Target, a family 3 adenylate cyclase from the Terrabacteria group: MEEFDTKLNGIFYADWDVQDARVVPKTEDVKQYNGAKKLEATYLYADMADSTLLVKRFEPEMAARIVRSYLRIAVDCIRAKGGHIRSFDGDRVMGIFIGDRRRNDAVDAGLNISWVIEKALNPKLSTKLWNSKDKWTVSHRVGIDDGETFIVRGGARNNSDLVSIGDAPNIAAKLSGLRGERGSITITSRVYDYLFKKGIRI

Starting binder, a nanobody of 117 residues: DVQLVESGGGVVQPGGSLRLSCVASGYSLSVADVGWYRQAPGKEREKVAHIDFLDDTYYADSAKGRFTISRDESKNTVYLQMNSLRPEDTAAYYCRAYSYSLRRDYWGQGTLVTVSS

Backbone model:
Amino acid sequence: MEEFDTKLNGIFYADWDVQDARVVPKTEDVKQYNGAKKLEATYLYADMADSTLLVKRFEPEMAARIVRSYLRIAVDCIRAKGGHIRSFDGDRVMGIFIGDRRRNDAVDAGLNISWVIEKALNPKLSTKLWNSKDKWTVSHRVGIDDGETFIVRGGARNNSDLVSIGDAPNIAAKLSGLRGERGSITITSRVYDYLFKKGIRI
Amino acid sequence: DVQLVESGGGVVQPGGSLRLSCVASGYSLSVADVGWYRQAPGKEREKVAHIDFLDDTYYADSAKGRFTISRDESKNTVYLQMNSLRPEDTAAYYCRAYSYSLRRDYWGQGTLVTVSS
Repeated sequence: MEEFDTKLNGIFYADWDVQDARVVPKTEDVKQYNGAKKLEATYLYADMADSTLLVKRFEPEMAARIVRSYLRIAVDCIRAKGGHIRSFDGDRVMGIFIGDRRRNDAVDAGLNISWVIEKALNPKLSTKLWNSKDKWTVSHRVGIDDGETFIVRGGARNNSDLVSIGDAPNIAAKLSGLRGERGSITITSRVYDYLFKKGIRI
Repeated sequence: DVQLVESGGGVVQPGGSLRLSCVASGYSLSVADVGWYRQAPGKEREKVAHIDFLDDTYYADSAKGRFTISRDESKNTVYLQMNSLRPEDTAAYYCRAYSYSLRRDYWGQGTLVTVSS
């Protein structure tokens, strides 16, 4: 009882040791309990549309192949722009971008994911399924937001994971889940305004 | 940087077998079309086989029934199993990977296959 109360008081009342970061931290870079890394980052969530319908319509092996192909495309495109993969949530991937070009790189990654789906994955699926009763066209939604986040350790000593706390990851996740046109890349006004000033070309 | 390294070439008698390997570093081959090409002295480079990222395989007429292309994602490797080798299969064999996410072709250095008595 007393040891538990002591640990709780340490969590709630200790001053936080907040360190600025210019590199996406690893778990060992963040002090347990009261350590945090403050990070200016752009968050991208890529979410495959209609995955529930996919698994109902196709045999598990085909459904898994389609989902896995999408996730690999998303991971590859994020990493190709210097993004860091942080989480998987079923058919959803989160990428973190840092540095002066983080907003440009995130948008470019999102556009490249859509390009590979349209120009490579869907044409190959159309060919693979031409004799099939069931057809499928992959679509996705991408949400992007930028801002200051805090990265803390979220677990016990041997099972700690890093948690991003802030508006940017939450807003990016919500944007990727919005009902809208499939294949859309949704960005916040603060991402858009930065790109406008930098003259991004598509 | 992406690198492709071929291995498994050598000298073999007609009717023999070889297995070529193409190992990639710096990039996952899981979202790539990967192929084997060959070039005999004095001839143009020709496609032998390729495997797309949905694991469909394609073969030149000269390779059908004798060669098998396959992918092992856990090793980031693509193989060309060559059976029933003939003297006309003698060539330098090159691995090619096209990365859709990077929009680039990558080529290996080649591995020499010699089929002779």

The site is a mostly helical surface of the target, where nonpolar residues such as I73, V116, A120, L121 and L125 lie among the charged R65, R72, D76, K124 and K128. The nanobody approaches it with its three loops, CDR1, CDR2 and CDR3. Residues are numbered sequentially along each chain, without an antibody numbering scheme.

Every structure and binding outcome here is computed, and none has been measured. Each step is built on and compared with the baseline, the best design up to that point.

Step 1. What does V31N/D52K/S101L do to binding?

Result: It greatly impairs predicted binding, and no reliable pose emerges. In the baseline, V31 of CDR1 rests on the target's R72, I73 and D76, D52 of CDR2 lies against the target's K124, and S101 of CDR3 against its D76. A lysine beside K124 may be repelled, and leucine may crowd serine's place, but the effects cannot be separated.

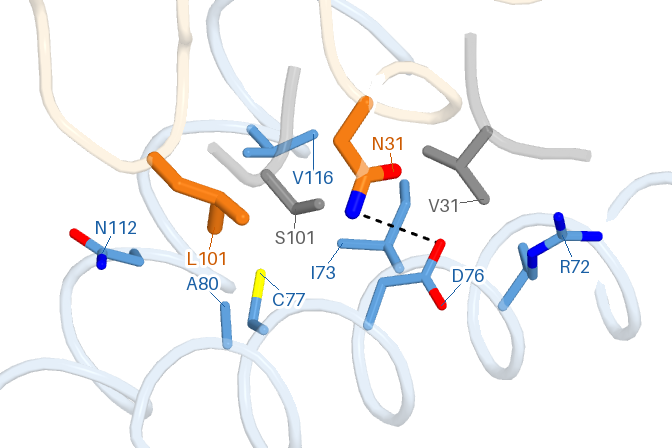
S101L and V31N near the target's R72, I73, D76 and C77, with old side chains in gray, new ones in orange and target residues in blue. Here and below, any dashes link polar atoms that lie close in one sampled model; the discussion ignores those that don't recur across predictions.

Step 2. After D55G/D56A/R103D, does the nanobody bind more or less avidly?

Result: Far less avidly, the prediction suggests, with no dependable pose. The CDR2 aspartates D55 and D56 form salt bridges with the target's R65 and K128, which glycine and alanine cannot do. In CDR3, R103 hydrogen-bonds to the target's N112 and leans on its W115, a ring that generally suits arginine better than aspartate. Any of these losses could matter.

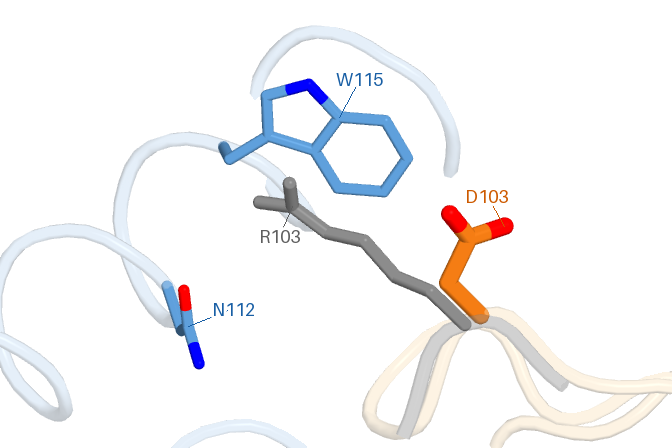
R103D beside the target's N112 and W115.

Step 3. Would V31D help or hurt the interaction?

Result: It is predicted to hurt badly, leaving the pose uncertain. Valine covers the target's R72, I73 and D76. Aspartate could in principle pair with R72, but it probably pays more for placing a negative charge beside D76 and the nonpolar I73.

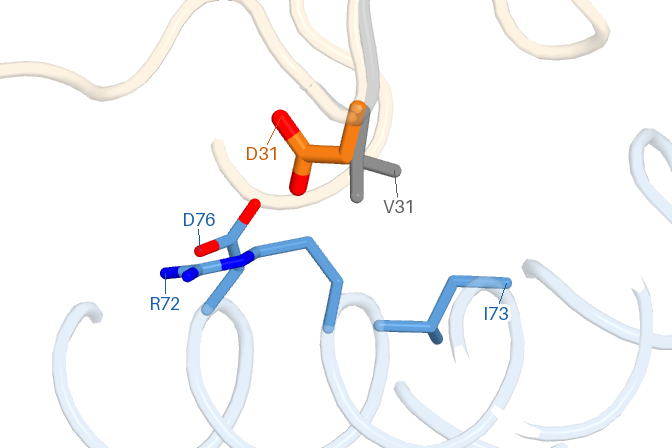
V31D laid onto the earlier pose, near the target's R72, I73 and D76.

Step 4. How does S28M/F53W/R103L affect binding?

Result: Modelled binding is severely impaired, and the nanobody finds no convincing placement. S28 of CDR1 only grazes the target's D76, whereas F53 of CDR2 sits against its A120, L121 and K124. Tryptophan may be too large there, and leucine at 103 cannot keep the side-chain hydrogen bond to the target's N112. Neither explanation is tested alone.

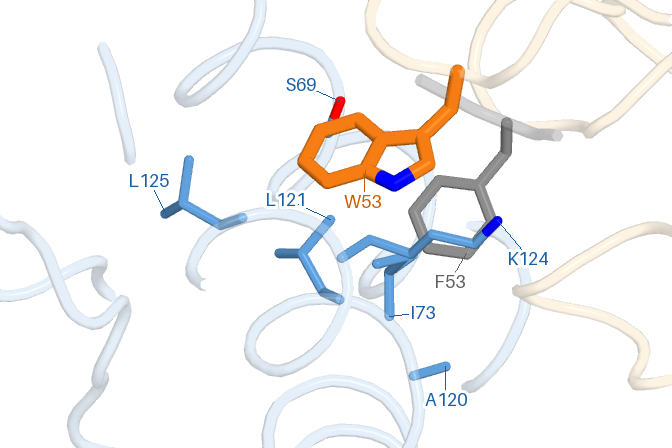
F53W among the target's I73, A120, L121 and K124.

Step 5. With S28W/V31R/L54E, is binding more or less avid?

Result: Much less avid, as computed, and the pose is unresolved. L54 of CDR2 lies on the target's L121, L125, K124 and K128, so glutamate brings a charge to two leucines, even with lysines nearby. Arginine at 31 could be repelled by the target's R72, while tryptophan adds bulk at 28. The baseline is still the starting design.

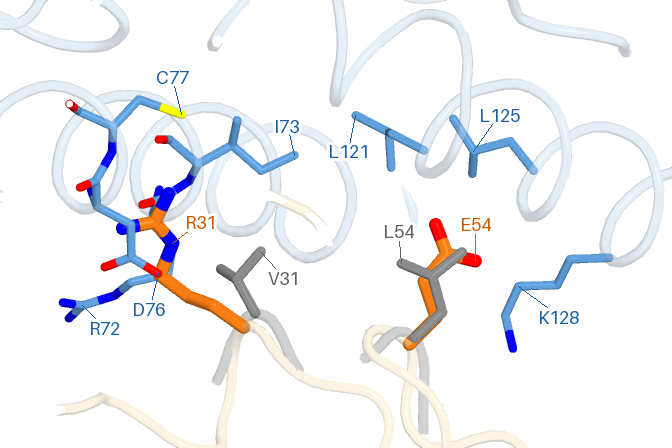
L54E and V31R laid onto the earlier pose, near the target's R72, D76, L121, L125 and K128.

Step 6. Does L29Y help or hurt the interaction?

Result: It helps, according to the prediction, and becomes the baseline. Neither leucine nor tyrosine at this CDR1 position touches the target consistently, so direct contact does not explain the gain. The backbone of the binder's V31 does acquire a hydrogen bond to the target's D76, which may mean that tyrosine adjusts how the loop sits.

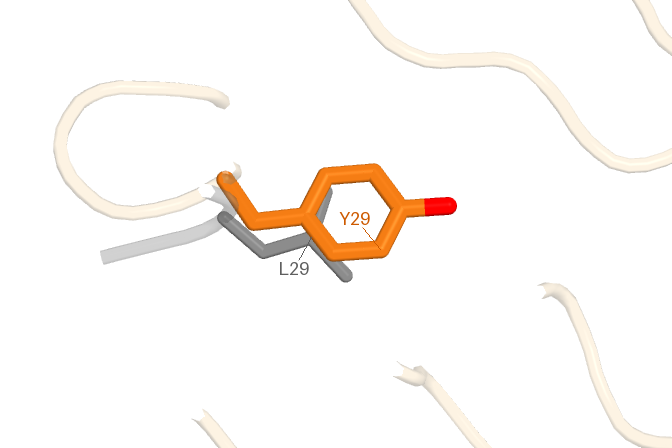
L29Y, with no target residue close enough to draw.

Step 7. What does A32P do to binding?

Result: It impairs predicted binding and is not kept. Alanine at this CDR1 position has no lasting contact, while proline reaches the target's D76. CDR2 gains bonds to the target's R65 and R72, but the binder's S30 loses a hydrogen bond to D76, and V31 leaves the target's R72 and I73. Proline restricts the backbone and seems here to displace its neighbours.

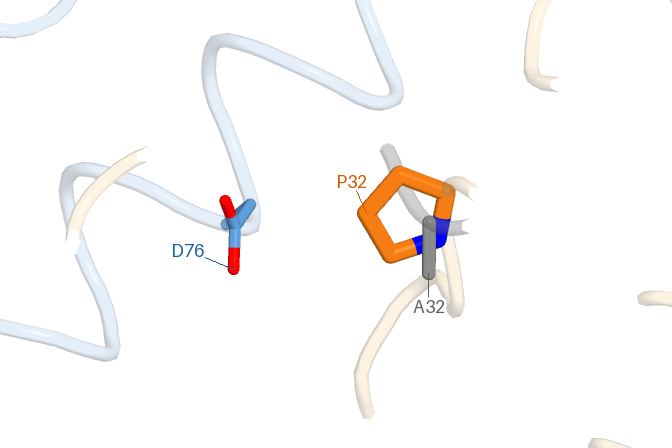
A32P beside the target's D76, with the old binder laid onto the new pose.

Step 8. After A32P/F53L/S101A, does the nanobody bind more or less avidly?

Result: More avidly, the model suggests, and all three mutations join the baseline. The pose shifts. Where F53 lay on the target's A120, L121 and K124, L53 fits against S69, R72, I73 and L121, with a backbone hydrogen bond to R72. P32 meets the target's R72 and D76, and A101 trades serine's backbone hydrogen bond to N112 for one to D76.

The binder's S30 and V31 give up contacts, but Y29 now lies on the target's L71, R72 and V75. Since A32P alone was unfavorable, the gain appears to need at least one of its partners, perhaps because smaller side chains let the loops settle differently.

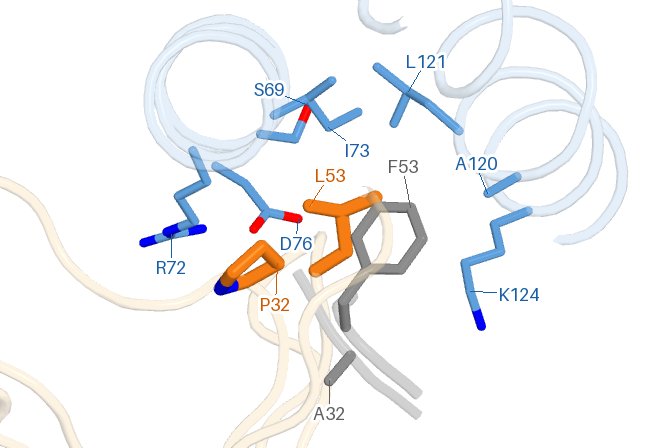
F53L and A32P near the target's S69, R72, I73, D76 and L121.

Step 9. Would G26D/D55N/L102I help or hurt?

Result: It is expected to hurt considerably. In the shifted pose, the binder's D55 forms salt bridges with the target's R68 and R72, whereas neutral asparagine only brushes R65 and R72. Position 26 in CDR1 loses its slight contact with the target's R79, and isoleucine at 102 in CDR3 scarcely reaches A80, where leucine rested. Y29 also leaves the target's L71, R72 and V75. The lost charge is a plausible contributor among several.

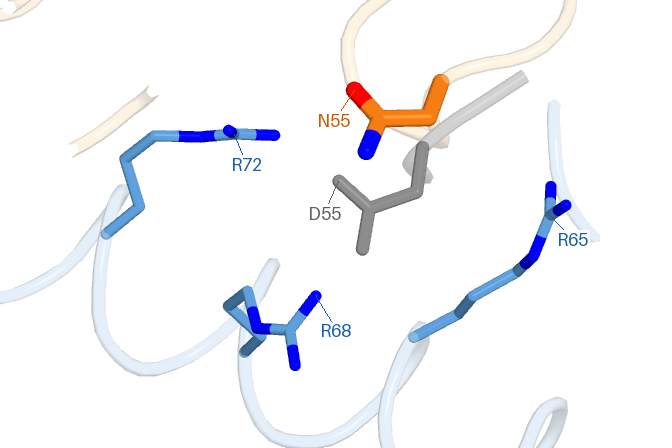
D55N near the target's R65, R68 and R72.

Step 10. What effect does Y29L have on binding?

Result: It impairs computed binding, so tyrosine stays. The ring spans the target's L71, R72, V75 and F88, while leucine keeps no stable contact. The binder's P32 also comes away from the target's R72 and D76. This single reversal suggests that the aromatic residue both covers a largely nonpolar patch and steadies CDR1.

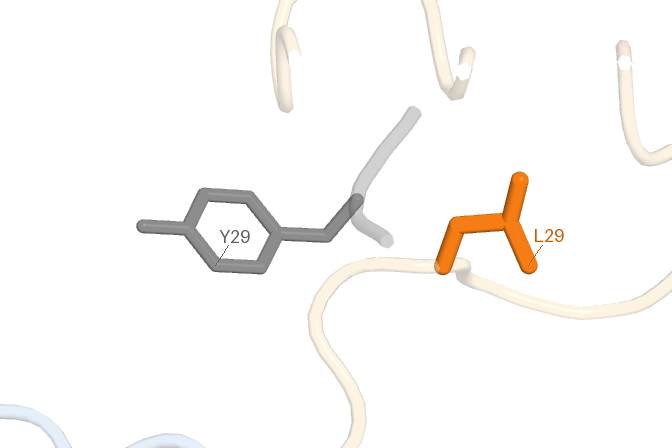
Y29L with the old binder laid onto the new pose and no target residue close enough to draw.

Step 11. With Y29L/P32Y/L102E, is binding more or less avid?

Result: Far less avid, by prediction. Position 29 again loses its patch, tyrosine at 32 only skims the target's D76, and glutamate at 102 hardly meets its nonpolar A80. The binder's L53 also withdraws from the target's S69, R72 and I73. The drop exceeds that of Y29L alone, so one or both of the other mutations probably add to it.

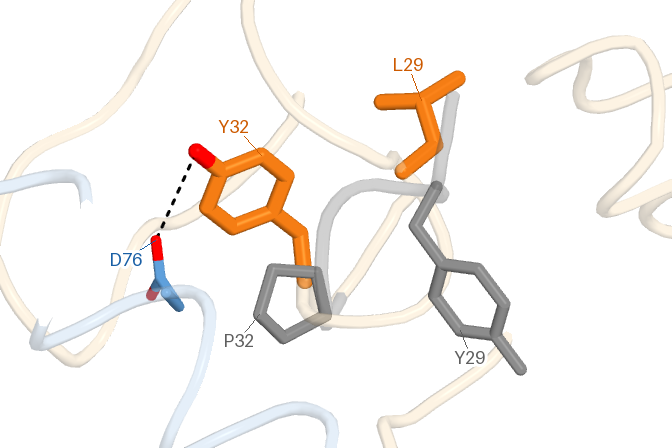
Y29L and P32Y with the target's D76, the old binder laid onto the new pose.

Step 12. Does L53I/S99R/Y100V help or hurt the interaction?

Result: It hurts greatly in the model. Isoleucine at 53 keeps the target's L121 and the backbone bond to R72, but no longer fits against S69 and I73. In CDR3, Y100 covers the target's V116, A120 and K124, while valine just grazes V116. Arginine at 99 forms a salt bridge with the target's D76, where serine made a hydrogen bond. That attractive pairing apparently cannot offset the lost packing, which includes Y29's.

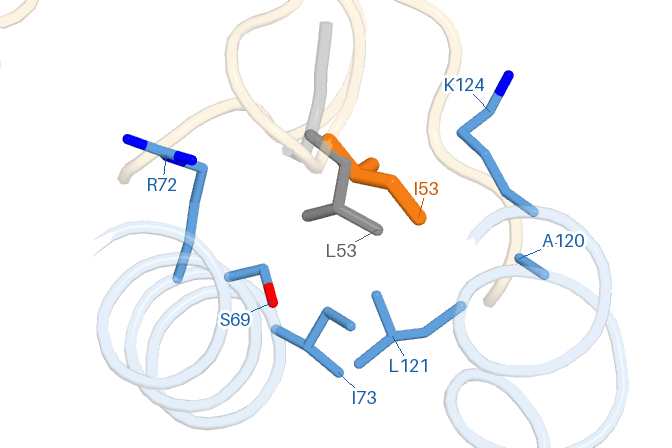
L53I among the target's S69, R72, I73 and L121.

Step 13. What does L102M do to binding?

Result: It leaves predicted binding essentially unchanged, and the baseline stands. Methionine rests on the target's A80 just as leucine does. The two are nonpolar and similar in size, which probably makes them interchangeable here.

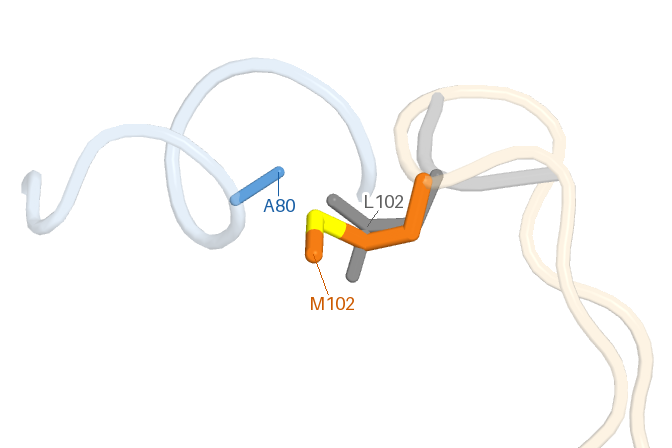
L102M beside the target's A80.

Step 14. After V31Q/L53M/L54H, does the nanobody bind more or less avidly?

Result: Much less avidly, the computation suggests, with no trustworthy pose. V31 is by now marginal to the interface, but L53 and L54 together cover the target's S69, I73, L121 and L125. Methionine changes the shape of that pair and histidine makes it more polar. These are the likelier causes, though neither is isolated.

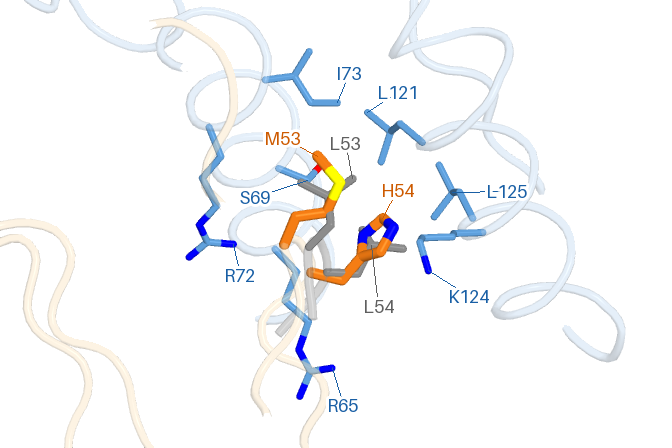
L54H and L53M laid onto the earlier pose, near the target's S69, I73, L121 and L125.

Step 15. Would R104K help or hurt?

Result: Neither, really, as far as the prediction goes, and arginine stays. This CDR3 position makes no sustained contact with the target in either form, and the mutation preserves its positive charge.

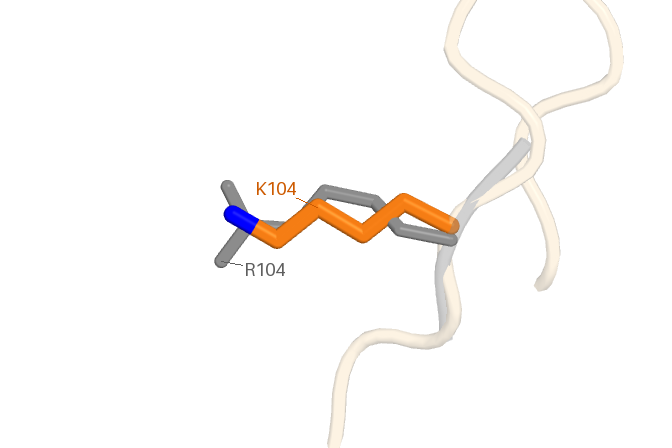
R104K, with no target residue near enough to draw.

Step 16. How does V31Y/D33E/L102M affect binding?

Result: It enhances predicted binding and becomes the baseline. In CDR1, D33 has no steady contact in the shifted pose, while the longer glutamate forms a salt bridge with the target's K124. Tyrosine at 31 only brushes the target's R72, as valine did, and M102 stays on A80. The binder's L54 gains the target's K128, while P32 loses R72. Since L102M alone changed little, the new salt bridge is a reasonable explanation, but V31Y may contribute too.

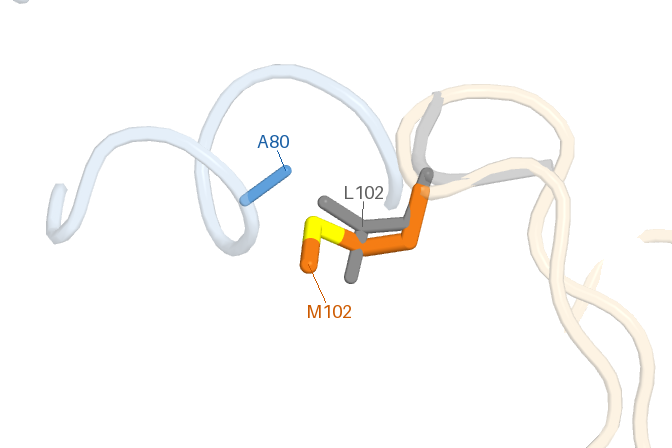
L102M next to the target's A80.

Step 17. With Y27M/A101L/R103K, is binding more or less avid?

Result: Far less avid, as modelled. Y27 of CDR1 lies against the target's R79, a contact methionine does not keep. Leucine at 101 reaches the target's C77 and N112 but loses alanine's packing and backbone hydrogen bond at D76. Lysine at 103 scarcely meets the target's W115, and Y29 slips off L71 and F88. Both stacking against flat groups and the close fit of CDR3 may be suffering.

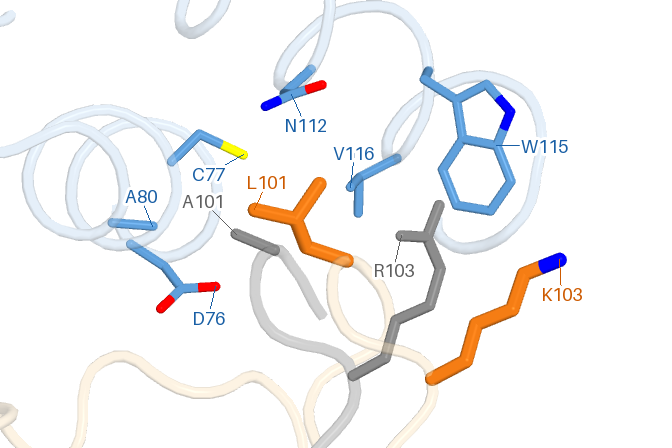
A101L and R103K near the target's D76, C77, N112 and W115.

The best design overall comes from step 16 and carries L29Y/V31Y/A32P/D33E/F53L/S101A/L102M. It is predicted to bind far better than the starting nanobody, with a confidently modelled interface.

Final binder: DVQLVESGGGVVQPGGSLRLSCVASGYSYSYPEVGWYRQAPGKEREKVAHIDLLDDTYYADSAKGRFTISRDESKNTVYLQMNSLRPEDTAAYYCRAYSYAMRRDYWGQGTLVTVSS

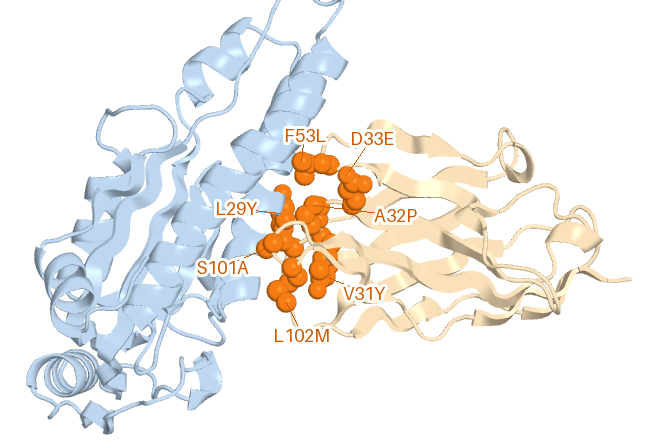
The whole final complex, with the target in pale blue, the binder in pale orange and the side chains that differ from the start as orange spheres.

For this target, the predictions favor well-fitted nonpolar side chains bordered by acidic ones. The clearest single preference is tyrosine at binder position 29, over the target's L71, R72, V75 and F88. Leucines at 53 and 54 cover the target's I73, L121 and L125. The binder's E33, D55 and D56 pair with the target's K124, R68 and R72, and R65 and K128, respectively.

The target's D76 is met by the binder's P32 and by hydrogen bonds from S99 and the backbones of Y100 and A101, where a small side chain at 101 seems to suit. Farther out, the models favor Y27 against the target's R79, Y100 over V116 and A120, and R103 against W115. Position 102 accepts leucine or methionine, and 104 accepts arginine or lysine.

The predictions argue against aspartate at 31 in the starting pose, leucine at 29, and proline at 32 without accompanying changes. More tentatively, because these were tried only in combinations, they disfavor removing the CDR2 negative charges, putting polar residues at 54, replacing L53 with isoleucine or methionine, enlarging 101, and giving up Y100 or R103.